Designing a minibinder against a gammaproteobacterial chemotaxis protein

The target was a chemotaxis protein from Gammaproteobacteria, possibly a single domain of it: MPTGIVDALFKVGSALFDLRNALSEARQARKKTVADFLSGIAQTIETTSASLRQGIYPHGTCQELLAHADHMVKAIGDLVGETEATDLASQLKEVWQIEQLYGQLQSAAPEDKHRSLDTLDQAAGLFRATAAFVLVSP

The starting design was this 85-residue minibinder: SEDLSLEEQIEELEEELERVRESIFEFSPEELREDLDIVSDVAEVSASFEDLLGRGEDLSEERIERAVRRLRREFDKVERRLAAR

A model of the two together, with the target as the first chain:
Amino acid sequence: MPTGIVDALFKVGSALFDLRNALSEARQARKKTVADFLSGIAQTIETTSASLRQGIYPHGTCQELLAHADHMVKAIGDLVGETEATDLASQLKEVWQIEQLYGQLQSAAPEDKHRSLDTLDQAAGLFRATAAFVLVSP
Amino acid sequence: SEDLSLEEQIEELEEELERVRESIFEFSPEELREDLDIVSDVAEVSASFEDLLGRGEDLSEERIERAVRRLRREFDKVERRLAAR
């Protein structure tokens, strides 16, 4: 069965949280490049969540997630290995699940909508926290 | 207890923050999901501390002192929440 996009974002975010260890000896400019990449993903999620809370279709989200995924190997492939970066990108590319999420929220009970959107916001928070830790890592 | 020099206070914060970061770096994915607000708060305090270190030359000693006191209060709150989990 396909996994929900929210679960995929958490899996990618959690794997990237471990990335902070791979950057422990990296130069500050490299750390900033990776942190900007992570912050960009967080911003896409936050914009999507804001649209969904208003009942608005999240225009542009699928294209942004595909762009982030296409950048993944370039952004972190030399740090975690090309195979792992490709696997993370593949999980992020399941963007057609945004359409499924939008449809599910249109028919969901209010409590289920709130829970799903809170979880989506938590995924954005994970990417934000990871970006901050990358910048301050030894 | 507040007689530490400003430099000593900064060094103490740096050491304590390092220990807290090491602790949350061992979190499982489930712990991250359950305690993300604590993890996010630690990351924010960490980022604020590093920003202070980078800008310290441009700030008066009085402003640095106020920033250090603010960071210590925020760190103590986060540390208590982390210990209570």

Nothing here was measured in an experiment; every structure and every effect on binding was a computational prediction.

We begin with I24F+A43E, for which predicted binding suffered. These substitutions put an aromatic ring on the binder's first helix and a negative charge on its second. Neither the starting design nor the mutant could be placed reliably on the target, so there were no contacts to explain the difference.

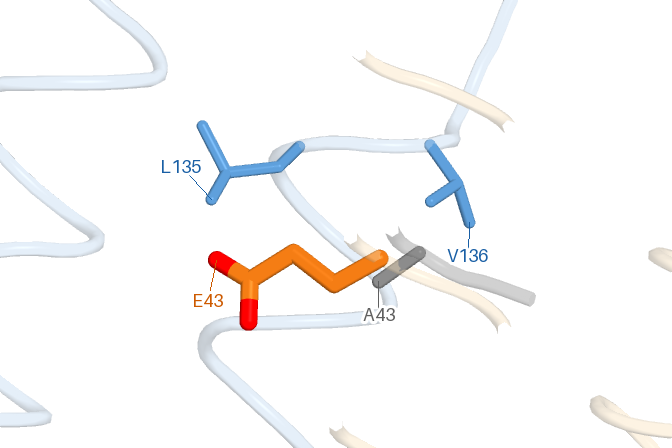
A43E near target L135 and V136, with the old binder laid onto the mutant's pose, the old side chain in gray, the new one in orange and target residues in blue. Only one of the repeated predictions is pictured each time, with dashes for its possible hydrogen bonds; the text counts only contacts that most of the models share.

With A43G+S46Q, affinity was expected to decrease. Both sites lay on the second helix, where glycine tends to loosen the fold and glutamine adds a longer polar arm. The binding position remained uncertain, however, and the starting design was kept.

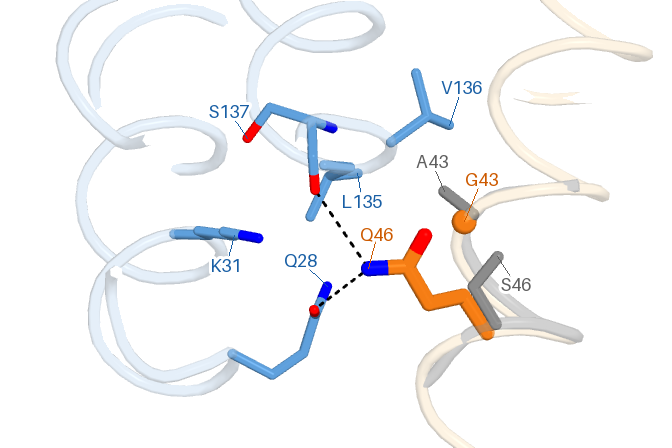
A43G+S46Q, with the old binder laid onto the mutant's pose, near target Q28, K31, L135, V136 and S137.

With E50H+G56A, the binder was expected to bind far more tightly. There was now a credible complex, in which H50, on the second helix, rested against target V136. A largely neutral ring plausibly suits valine better than a charged glutamate does. A56 made no lasting contact, though alanine may have steadied the helix. The credit belonged to the pair, which became the best design so far.

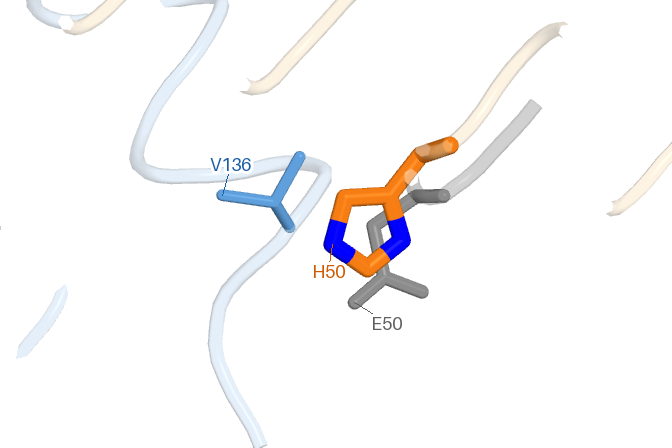
E50H beside target V136.

The S46T+H50E mutant, set against that design, was predicted to be a far weaker binder. S46 had only grazed target F133 and V136, while H50 had leaned on V136, and the mutant lost its defined placement. This fitted a useful role for the histidine, but the added threonine could also have done harm.

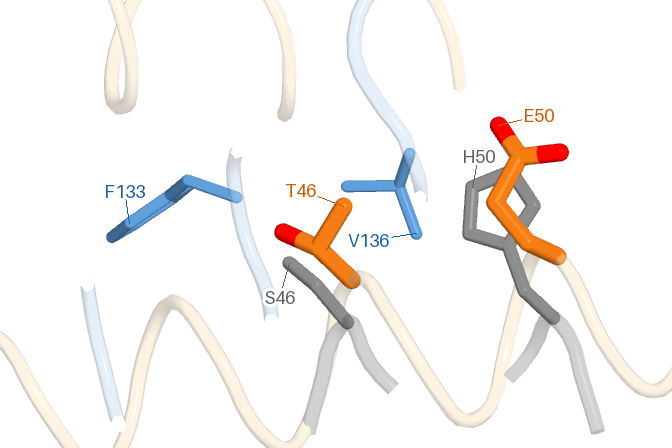
S46T+H50E with target F133 and V136.

Per the model, S46A+R72Q lowered affinity sharply. Alanine removed the serine hydroxyl near target F133 and V136, and glutamine removed a charge on the third helix that had no regular partner on the target. The complex became uncertain, a larger effect than such marginal contacts could explain.

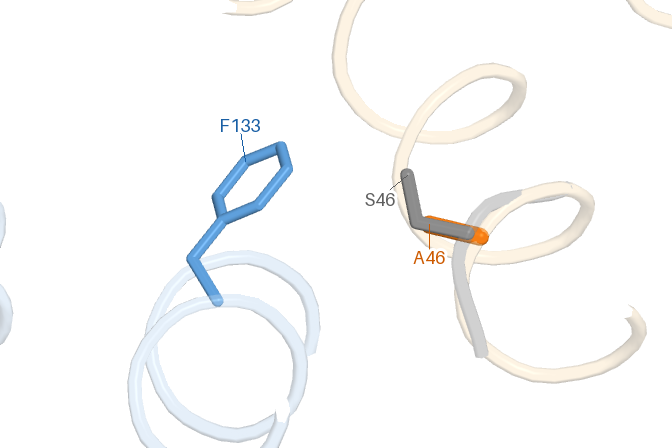
S46A near target F133, with the mutant laid onto the earlier design's pose.

The E31D mutant was expected to bind far less avidly than the best design so far. E31, early in the second helix, had made no consistent contact, yet shortening it by one carbon left the binder without a reliable position. Aspartate is a poorer helix former, so the cause may have been internal; the contacts offered no answer.

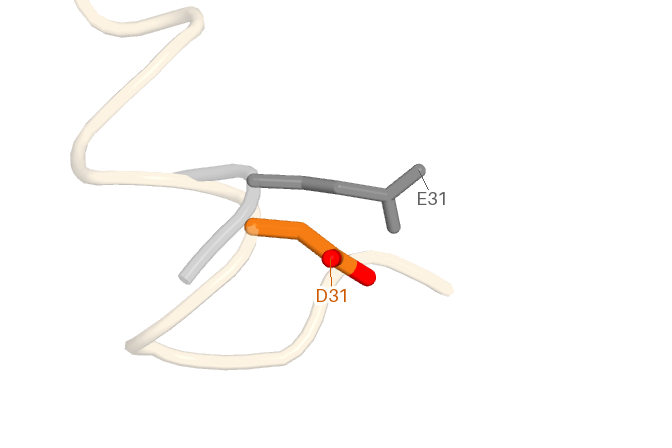
E31D, with the mutant laid onto the earlier design's pose and no target residue close enough to draw.

For R21M, predicted binding improved. Arginine, on the first helix, had lain against target F133 and V136, whereas methionine touched only F133. The likely advantage was chemical, since methionine kept a long, flexible chain but brought no charge to a greasy surface. R21M was carried forward.

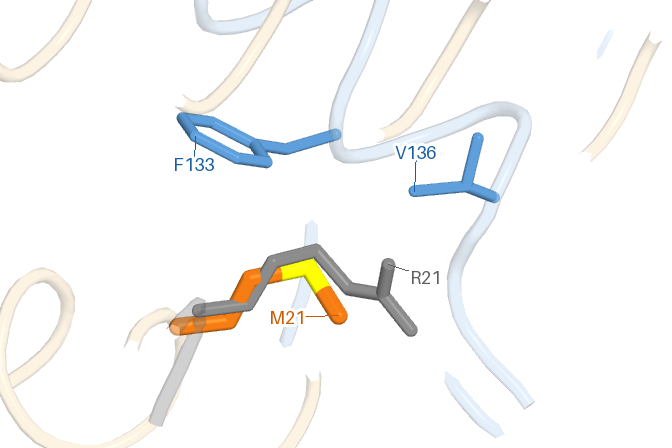
R21M with target F133 and V136.

With L36H, affinity was expected to fall steeply. From the second helix, leucine had nestled against target F10, Q122, G125 and L126. Histidine merely brushed target D118 and Q122, and the binder sat differently. A polar ring was probably a poor match for this largely nonpolar patch.

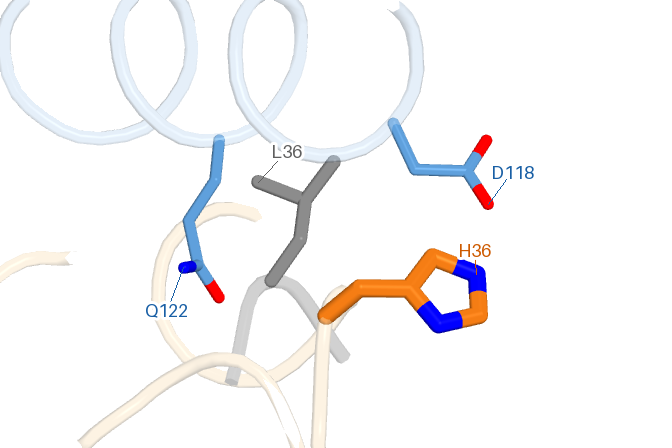
L36H near target D118 and Q122, with the old binder laid onto the mutant's pose.

With I24L, the binder was predicted to bind far less tightly. Isoleucine had pressed against target F133, and with leucine the model could no longer settle on a complex. The two have the same size and similar greasiness, so the explanation presumably lay in shape: isoleucine branches next to the backbone, leucine one carbon farther out.

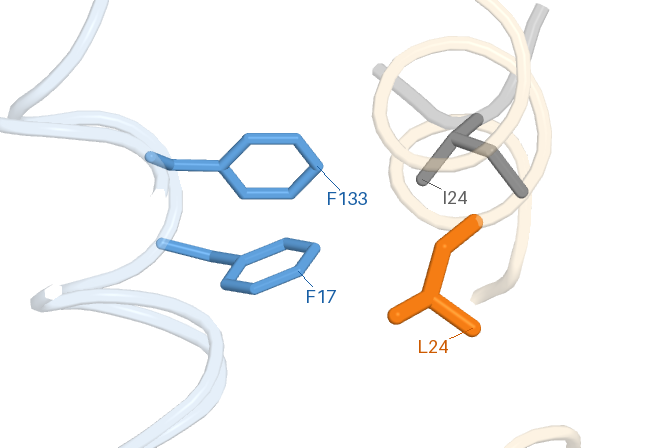
I24L with target F17 and F133.

The M21F mutant, compared with the best design so far, was a much weaker binder by prediction. Methionine's contact with target F133 gave way to an uncertain placement. Arginine and methionine can both bend around a neighbor, and a broad, rigid ring perhaps could not.

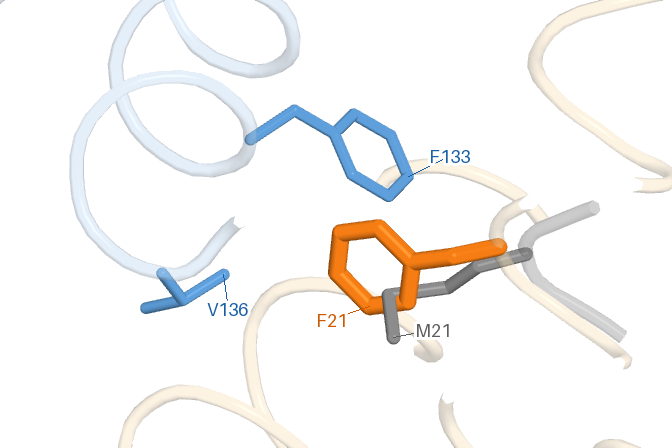
M21F with target F133 and V136.

According to the model, I24V+L36V boosted affinity. V24 kept both the contact with target F133 and isoleucine's branching near the backbone. V36 still met target Q122 and L126, but no longer F10 or G125. Smaller nonpolar side chains may have let the helices seat more comfortably, though neither substitution was tried alone. Both were carried forward into the new best design so far.

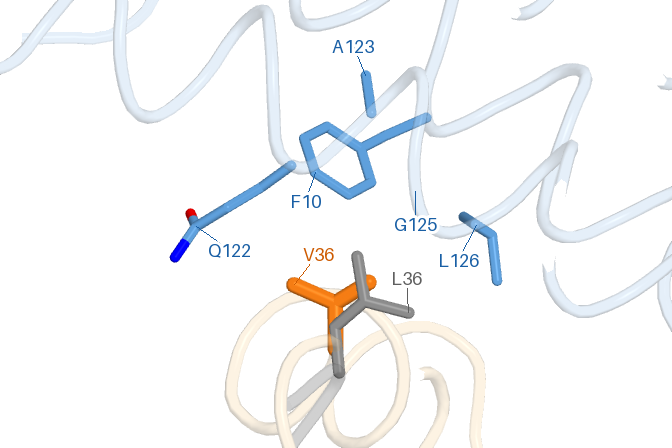
L36V with target F10, Q122, A123, G125 and L126.

The V24A+F25Y mutant was expected to bind much less avidly than that design. V24 had touched target F133, and its neighbor F25 had spanned target F17, R20 and F133. No dependable complex survived. Alanine may have left a gap, or tyrosine's hydroxyl may have fitted badly among the aromatic rings.

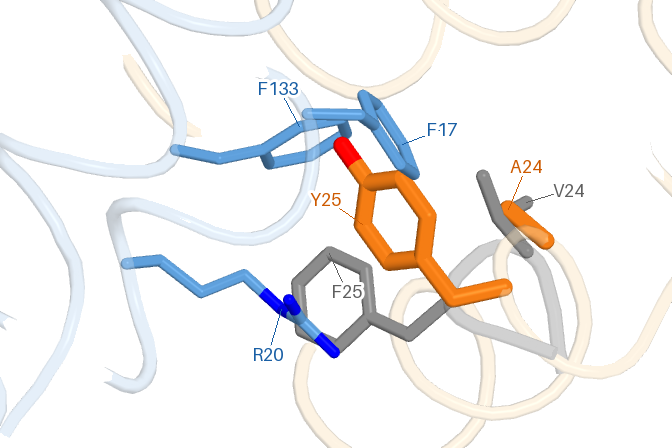
V24A+F25Y near target F17, R20 and F133, with the mutant laid onto the earlier design's pose.

For F25L+R33Q, predicted binding suffered badly. Leucine retained target F17 and F133 but lost R20. On the second helix, R33 had formed a salt bridge with target D7 and lain against F10; neutral glutamine kept only F10. Binder L32 picked up target L126, and binder V39 picked up F133, but these gains apparently did not make up for the missing ring and charge.

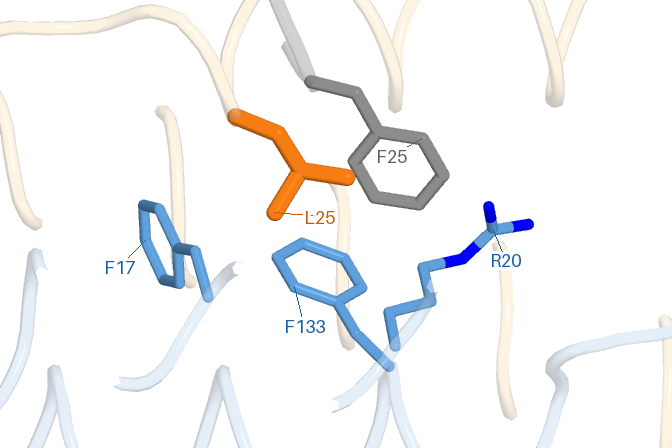
F25L with target F17, R20 and F133.

With E18A+S46R, affinity was predicted to drop sharply. E18, on the first helix, had no stable contact to lose, while arginine put a long, charged chain where serine had skimmed target F133 and V136. The placement became unreliable, possibly through crowding, although an effect of E18A on the fold could not be excluded.

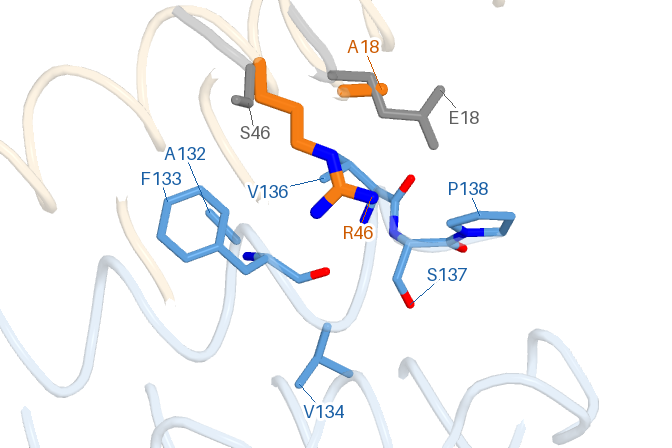
E18A+S46R, with the mutant laid onto the earlier design's pose and target A132, F133, V134 and V136 among the residues drawn.

With F25H+A43T, the binder was expected to bind much less tightly. Histidine made the ring facing target F17, R20 and F133 smaller and more polar. Threonine added bulk and a hydroxyl where A43 had fitted against target A129 and F133. Either could explain why the complex was no longer well defined.

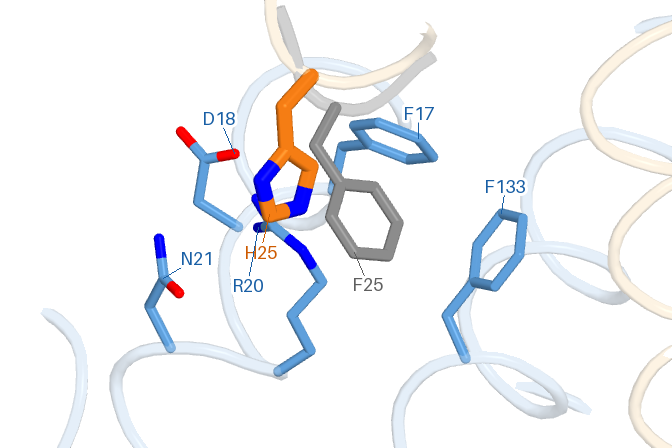
F25H near target F17, D18, R20, N21 and F133, with the mutant laid onto the earlier design's pose.

The V39A mutant, set against the best design so far, was predicted to be a far weaker binder. Valine had reached from the second helix to target F17, and with alanine no trustworthy arrangement emerged. Because this substitution came alone, it suggested that valine's two methyl groups filled space that mattered.

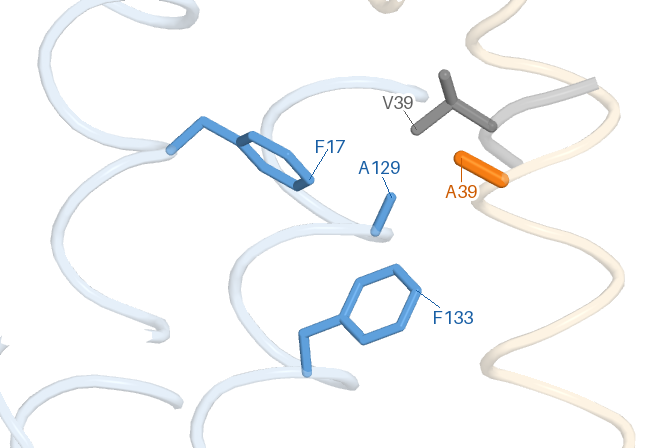
V39A with target F17, A129 and F133.

Per the model, L32V+S46A lowered affinity greatly. L32, on the second helix, had touched target S14 and F17, but the shorter valine reached only F17. At position 46, alanine kept a faint contact with target V136 and lost the one with F133. Elsewhere, binder M21 gained target V136 while binder V36 lost L126, suggesting a small shift across the interface that neither substitution could be blamed for alone.

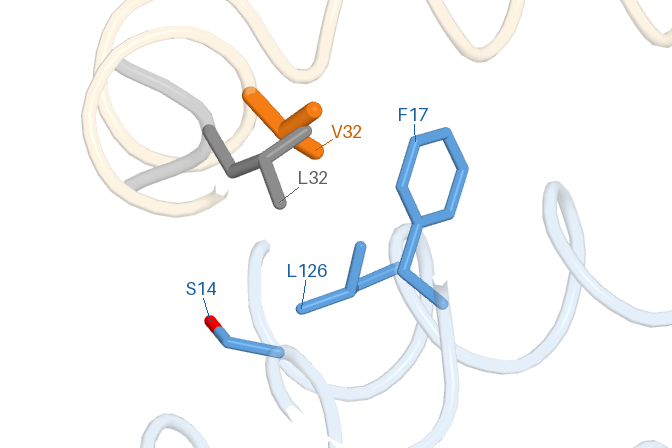
L32V with target S14, F17 and L126.

The R33V+A47M mutant was expected to bind far less avidly than the best design so far. Valine could not replace R33's salt bridge to target D7, and methionine was a large addition where A47 had just brushed target A132 and V136. The binder's position became uncertain, perhaps from lost charge pairing, crowding or both.

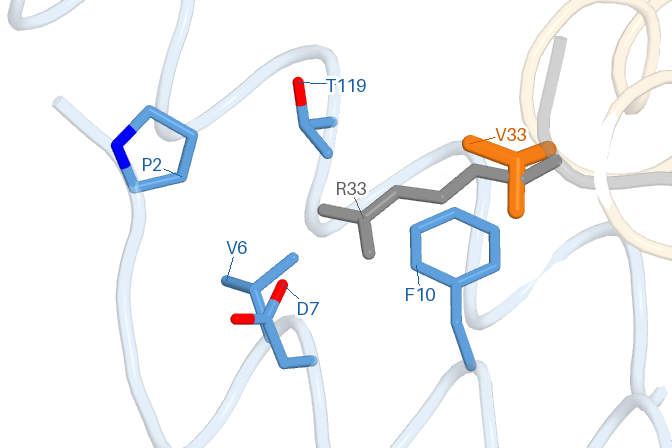
R33V with target P2, V6, D7, F10 and T119.

The best design overall therefore carried R21M, I24V, L36V, E50H and G56A. It was predicted to bind far better than the starting design, with a confidently modelled interface, and this was its sequence: SEDLSLEEQIEELEEELERVMESVFEFSPEELREDVDIVSDVAEVSASFHDLLGRAEDLSEERIERAVRRLRREFDKVERRLAAR

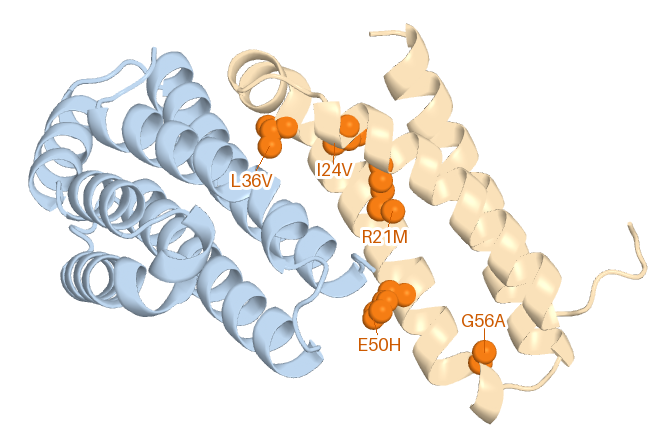
The final complex, with the target in pale blue, the binder in pale orange and the side chains that differ from the start as orange spheres.

So what did this target want? The predictions favored closely fitted nonpolar side chains around its F17 and F133. On the binder's first helix, that meant flexible methionine at 21, compact valine at 24 and phenylalanine at 25. On the second, it meant L32 against target S14 and F17, V39 against F17, V42 against F133, a small A43 against A129 and F133, and V36 against Q122 and L126. Polar side chains completed the modelled interface: binder R33 paired with target D7, binder D37 hydrogen-bonded to Q122, and binder H50 lay on V136. V42 and D37 were never varied, and the evidence for positions 25, 32, 33, 43, 46 and 50 came only from paired substitutions.

The predictions argued against phenylalanine at binder position 21, leucine at 24, histidine at 36, alanine at 39 and, away from the contacts, aspartate at 31. More tentatively, they favored keeping S46 and A47 small and preserving the charge of R33. Being greasy was not enough: the modelled interface preferred a particular size and shape at these sites.